# Nanobody design against the helical face of tubulin-specific chaperone A

An arginine projects from a helix of the target, tubulin-specific chaperone A, into a cluster of acidic side chains on the starting nanobody. This structure, like every structure and binding effect below, is a computed prediction and has not been measured.

Target: MADNAASLRQLKIKTGVVRRLVKEKAMYEKEVIDQQARIDKLKANNEDEYVIKKQIEVLQESENIIPDCQKRIKAAIADLQRLLENESNLASCEEYEVAKKLLSEVTAQ

Starting nanobody: QVQLQESGGGLVQPGGSLRLSCAASGFTFRNSIFSWVRQAPGEGREWVSDIVVDDGLTFYADSVKGRFTIARDNVKNTLYLLMDSLKSDDTAVYYCARTSEERIPNDLDDYEHWGQGTQVTVSS

Predicted structure:
């Protein structure tokens, strides 16, 4: 049978979840920065207050997503770490090293 | 409420092809892992294939590799199993199953939602 196939499948999936969530959080963090700059420019140009208010609402939506992303990232990292610890028999495969590298990168911050 | 409804089963000759569908409702299609699982008469359930909707990653049992293809349509919220080169031992009831990608299935008991199944019969 494919003795490690189920564990390898979980490793690939859990690695992908971490990578996608980290990318998603970074996307919203960049949007917050960009949106704040857009709002600042509108204010400096004395643009309509209603337009500025709508842009602040967009900013708040992006800001509100970030804590949820962080919570999900933390859980996904813990889950991947546990898999790597419990399945040391996968240590020879490329997917294991990819996951370890990803974890090193995301936790160094 | 989460609902999964399979369709597309039927009688085919060996070497034939079928496309199974699983219509999904009651949740967002995103953040899902979908699976096809089959049960032959008098046998236990056998995992066939998975797809991770957001990543597009696919996995197949060795018994179906190269013959079956799992796919999804995010617009229609529909999962597909394209079955080619069918053999008599592919005869089974085929079930669609779903869980969230944060609760990755390790065995058949890990799936949260199941369809009612569709019969595939491969016979001359």
């Amino acid at each position: 049978m494919a003795d490690n196939a189920a564990s390898l499948r979980q490793l690939k999936i859990k690695t992908g979840v971490v990578r996608r969530l980290v990318k998603e959080k970074a996307m919203y963090e960049k949007e917050v920065i960009d949106q704040q700059a857009r709002i600042d420019k509108l204010k400096a140009n004395n643009e309509d207050e209603y337009v500025i208010k709508k842009q602040i609402e967009v900013l708040q939506e992006s800001e509100n997503i970030i804590p949820d992303c962080q919570k999900r990232i933390k859980a996904a990292i813990a889950d991947l770490q546990r898999l790597l610890e419990n399945e040391s028999n996968l240590a020879s495969c490329e997917e294991y090293e990819v996951a370890k590298k990803l974890l090193s990168e995301v936790t160094a911050q | 409420q989460v609902q999964l409804q399979e369709s597309g089963g039927g009688l085919v000759q060996p070497g034939g092809s079928l496309r199974l569908s699983c219509a999904a409702s009651g949740f967002t299609f995103r953040n899902s892992i979908f699976s096809w699982v089959r049960q032959a008469p008098g046998e236990g359930r056998e995992w066939v294939s998975d797809i991770v909707v957001d990543d597009g990653l696919t996995f197949y049992a060795d018994s179906v590799k190269g013959r079956f293809t799992i796919a999804r349509d995010n617009v229609k919220n529909t999962l597909y199993l394209l079955m080619d080169s069918l053999k008599s031992d592919d005869t089974a009831v085929y079930y669609c199953a779903r869980t969230s990608e944060e609760r990755i299935p390790n065995d058949l008991d890990d799936y949260e939602h199941w369809g009612q199944g569709t019969q595939v019969t491969v016979s001359s």

Numbering is sequential along each chain and follows no antibody scheme. The arginine is target R20, salt-bridged to binder D54, D55 and E101. Binder D50 pairs with target R9 and binder E102 with target R72, while binder V52, F59 and I104 surround target I13. Every swap is in the binder, and each mutant is compared with the parent, the best design so far.

## The charged contacts of the CDR loops

The first mutant combines L57E, at a CDR2 position with no steady contact, and E101L, at the CDR3 glutamate that lies against target V17 and pairs with R20. Predicted binding is weaker, and no reliable pose emerges. Leucine cannot keep the salt bridge, a plausible cause, although this mutant does not separate the swaps.

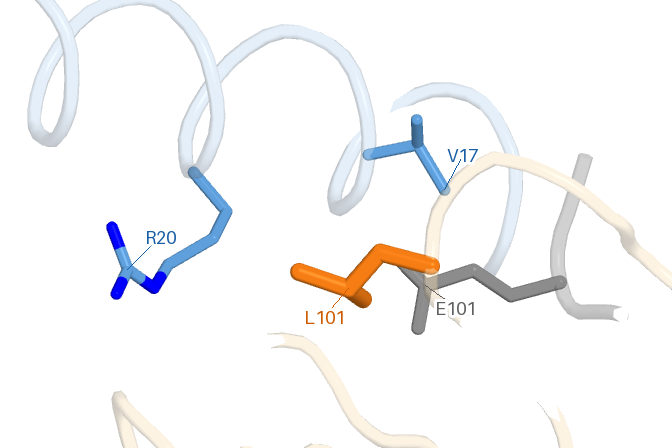
E101L beside target V17 and R20, with the old side chain gray, the new one orange and target residues blue. Each close-up shows one of several predicted models, with close polar atoms joined by dashes; the description keeps to bonds found in a majority of the models.

R103N replaces a CDR3 arginine that has no lasting contact with the target. Predicted binding is about the same, so the parent stays. The asparagine hydrogen-bonds to target R82, to no evident benefit.

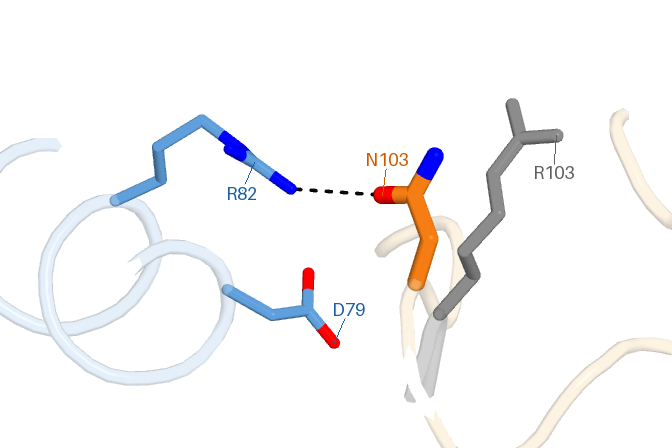
R103N near target D79 and R82, with the old binder laid onto the new pose.

R30S changes a CDR1 residue without a steady partner, and E101A shortens the side chain that meets target V17 and R20. The mutant has much weaker predicted binding and cannot be placed confidently. Alanine probably sacrifices both packing and charge pairing, though R30S may contribute.

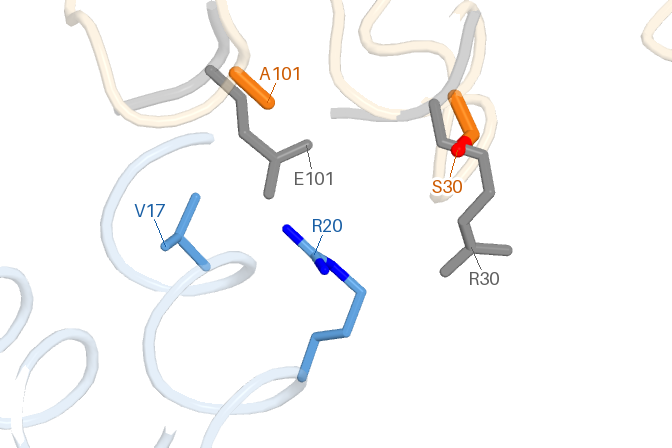
E101A and R30S laid onto the parent's pose, with target V17 and R20.

D50S alters the CDR2 aspartate that rests against target R9 and forms a salt bridge with it. Predicted binding weakens, leaving the pose uncertain. Because this swap comes alone, it suggests that a neutral hydroxyl is a poor substitute for a carboxylate beside this arginine.

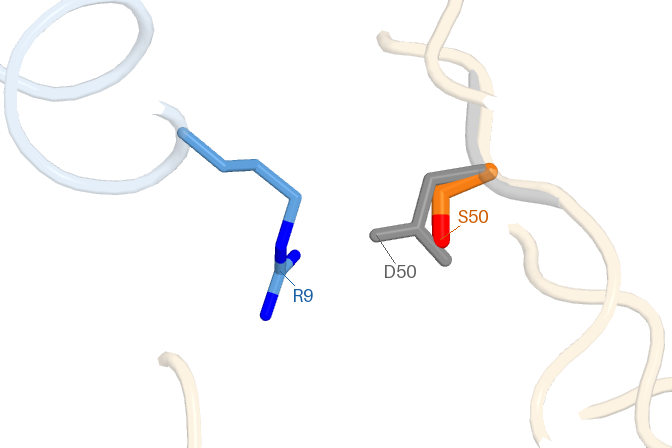
D50S laid onto the parent's pose, next to target R9.

D50Y and E102Y put tyrosines in place of the acids paired with target R9 and R72, respectively. Predicted binding is far weaker, with no dependable pose. Losing the charge pairs while adding bulky rings could explain this, but each swap's share is unknown.

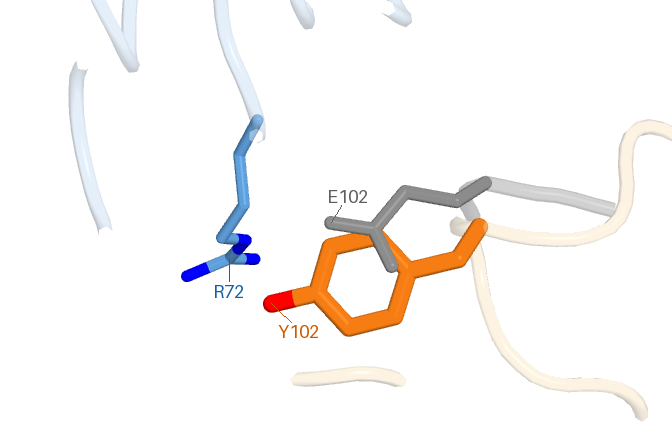
E102Y laid onto the parent's pose, next to target R72.

F59D replaces the CDR2 ring lying across target R9, K12 and I13, while E101R reverses the charge facing target R20. This pair also leaves predicted binding much weaker and the pose unresolved. Arginine would likely repel target R20, and aspartate offers little of phenylalanine's packing surface.

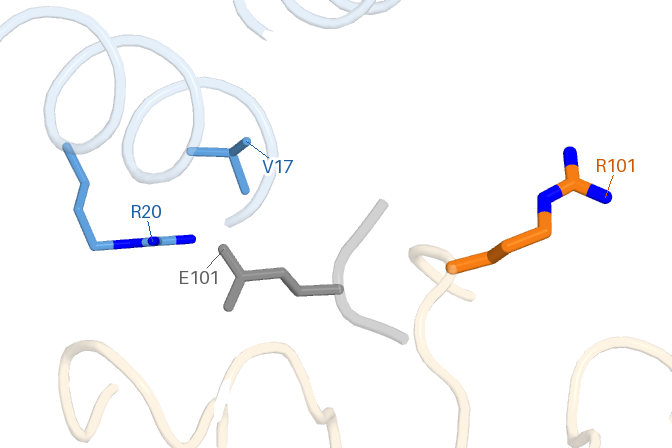
E101R laid onto the parent's pose, with target V17 and R20.

## CDR2 along the target helix

D55S changes a salt-bridge partner of target R20, and F59E changes the ring over target R9, K12 and I13. Predicted binding drops sharply, and no clear pose remains. Both mutants with an acid at binder position 59 fare poorly despite the basic neighbors, hinting that nonpolar packing matters there, though neither isolates that swap.

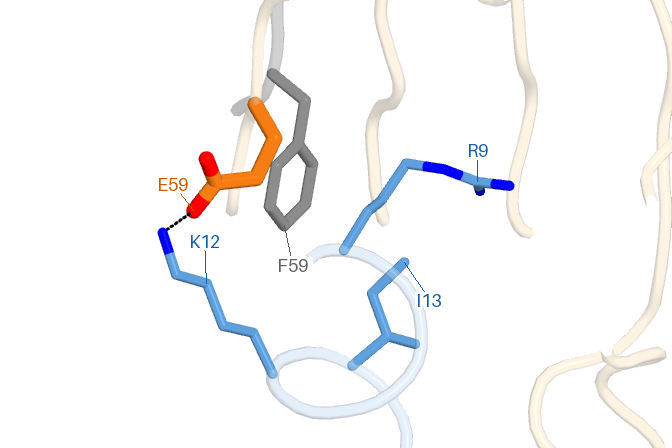
F59E with target R9, K12 and I13.

L57E now comes alone, at the leucine with no steady target contact. Predicted binding is stronger, and this mutant becomes the parent. The contacts do not explain it: E57 finds no stable partner, and binder V52 loses its packing against target I13. General attraction to a basic surface is one possibility. The result also points to E101L as the liability in the first mutant.

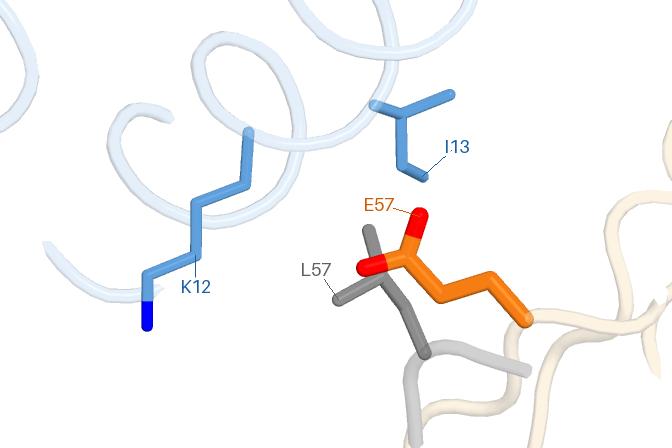
L57E near target K12 and I13.

D50Y and D55Y replace the aspartates paired with target R9 and R20. Against the new parent, predicted binding is much weaker, without a trustworthy pose. Tyrosine can stack against arginine, but here that apparently fails to make up for the lost charges.

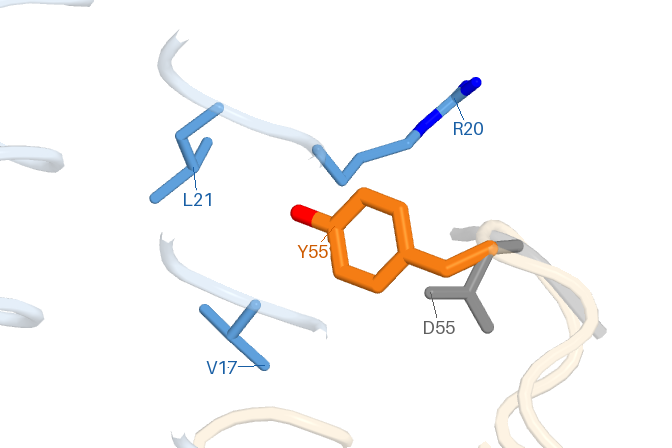
D55Y with target V17, R20 and L21.

## CDR3 and the adjoining CDR1 contacts

I33V trims a CDR1 residue that rests on target I13 in this parent, and N106L replaces a CDR3 asparagine that grazes target Q10. Predicted binding strengthens, and both swaps carry forward. L106 packs against target Q10, while V33 only brushes target I13. Binder V52 regains its contact with target I13, and binder D55 stops packing against target R20. Leucine's fuller contact may drive the gain, but neither swap is tested alone.

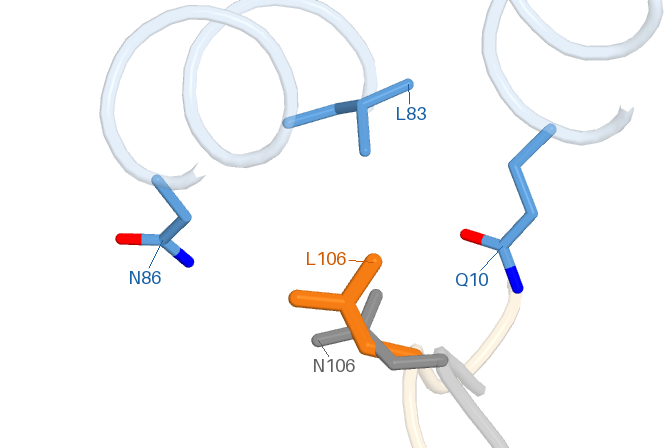
N106L with target Q10, L83 and N86.

E101N changes the glutamate that touches target V17 and now bridges R20 and R72. With it comes I104S, at a residue that packs against target I13 and K14 and makes backbone hydrogen bonds to K14 and D79. The outcome is far weaker predicted binding and no settled pose, plausibly because charge and hydrophobic surface disappear together.

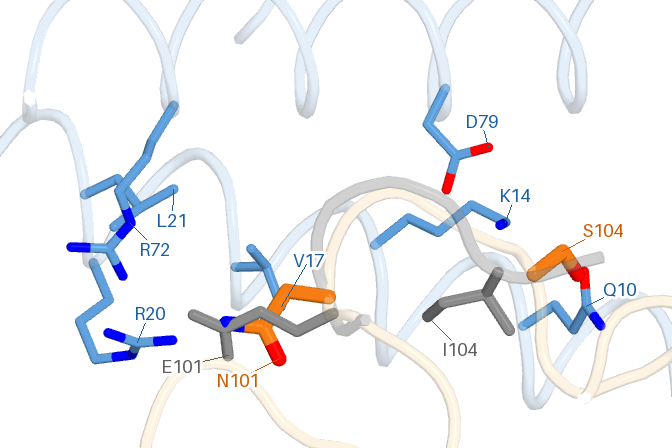
I104S and E101N laid onto the parent's pose, with target residues including K14, V17, R20, R72 and D79.

E101D shortens that same partner of target R20 and R72, and L106F enlarges the leucine on target Q10. Predicted binding is again much weaker, and the placement is uncertain. The charge is preserved, so glutamate's reach may matter, the ring may fit poorly, or both.

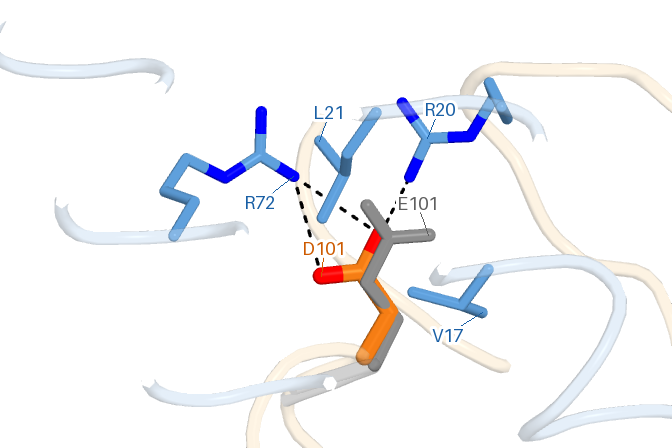
E101D with target V17, R20, L21 and R72.

N31P replaces a CDR1 asparagine that lies against target R72 and hydrogen-bonds to it, while L106I reshapes the side chain on target Q10. Predicted binding falls steeply, with no reliable pose. Proline removes hydrogen-bonding groups and constrains the loop, and isoleucine branches closer to the backbone. Either could be responsible.

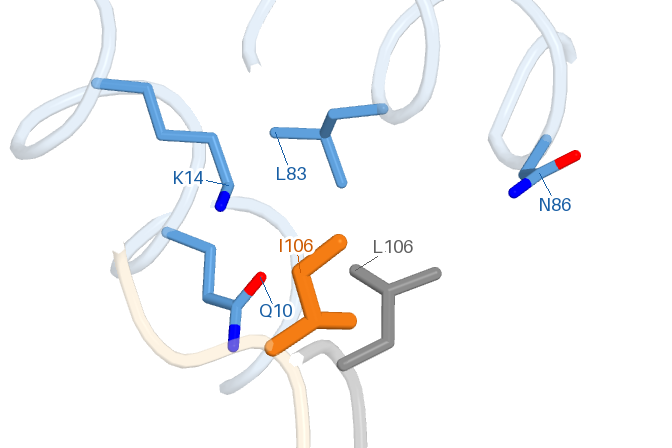
L106I laid onto the parent's pose, with target Q10, K14, L83 and N86.

I104Y changes the isoleucine on target I13 and K14, and P105T changes a proline with a backbone hydrogen bond to target Q10. Predicted binding is stronger, making this the new parent. Y104 hydrogen-bonds to target R9, packs against Q10 and I13, and keeps the backbone bond to K14, though not to D79. T105 only skims target Q10.

Elsewhere, binder E57 gains a salt bridge to target K12, E102 a backbone hydrogen bond to target K14, and L106 a contact with target A6. Binder D54 loses its salt bridge to target R20, and E102 its packing on target R72. Tyrosine's ring and hydroxyl seem suited to this partly polar patch, but removing proline may also let the loop resettle.

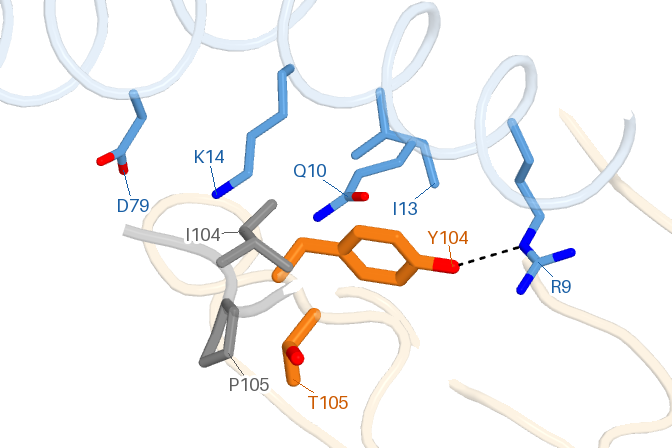
I104Y and P105T with target R9, Q10, I13, K14 and D79.

R103D reverses the charge of a residue in glancing contact with target K14. Predicted binding is essentially unchanged, and the swap is not kept. The aspartate makes equally little contact, suggesting that extra negative charge does not help everywhere.

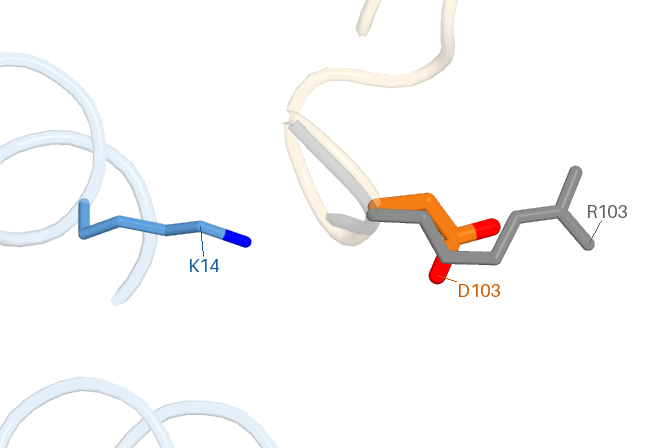
R103D beside target K14.

R30S replaces an arginine now salt-bridged to target E24, and D110E lengthens a CDR3 acid with no steady contact. Predicted binding holds about level, so the parent stays. Neither new residue engages the target steadily, and binder E102 loses its backbone bond to target K14. That bond and the R30 salt bridge appear dispensable, unless D110E compensates.

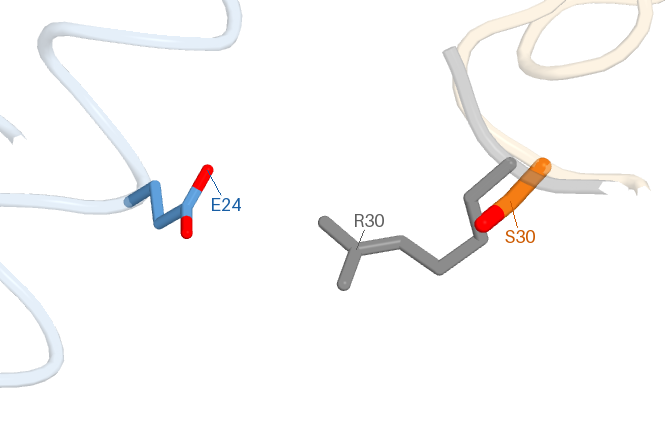
R30S beside target E24.

## The interface as a whole

The best design carries I33V, L57E, I104Y, P105T and N106L. Its predicted binding is much stronger than the starting nanobody's, with moderate confidence in the modelled interface.

Best design: QVQLQESGGGLVQPGGSLRLSCAASGFTFRNSVFSWVRQAPGEGREWVSDIVVDDGETFYADSVKGRFTIARDNVKNTLYLLMDSLKSDDTAVYYCARTSEERYTLDLDDYEHWGQGTQVTVSS

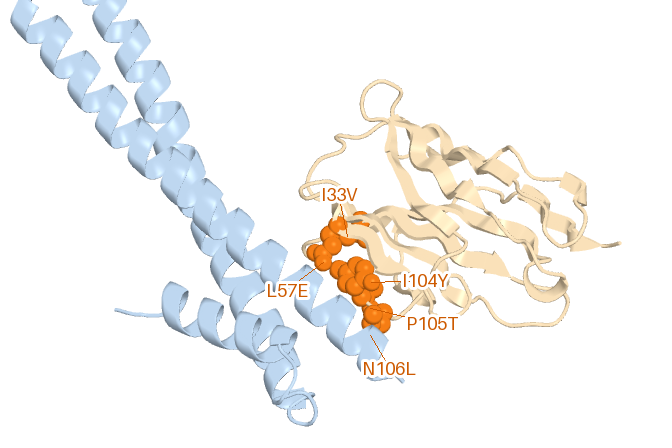
The whole final complex, with the target pale blue, the binder pale orange and side chains that differ from the start as orange spheres.

The predictions favor acids placed against the target's basic residues: binder D50 at target R9, D55 and E101 at target R20, E102 at target R72, and E57 near target K12. Single swaps support D50 and E57, while the others rest on paired swaps. Every mutant that replaces E101 has weaker predicted binding, even the one with aspartate.

Between these charges, the models favor substantial packing side chains: binder W47 on target R9, F59 across target R9, K12 and I13, Y104 (tested only with T105) over target Q10 and I13, and L106 on target A6 and Q10. Binder positions 30, 103 and 110 appear tolerant of the swaps tried.

The predictions argue against neutralizing or reversing the key acids or replacing them with rings. With less certainty, since these swaps come in pairs, they also disfavor acids at binder position 59, serine at 104, proline at 31, and phenylalanine or isoleucine at 106.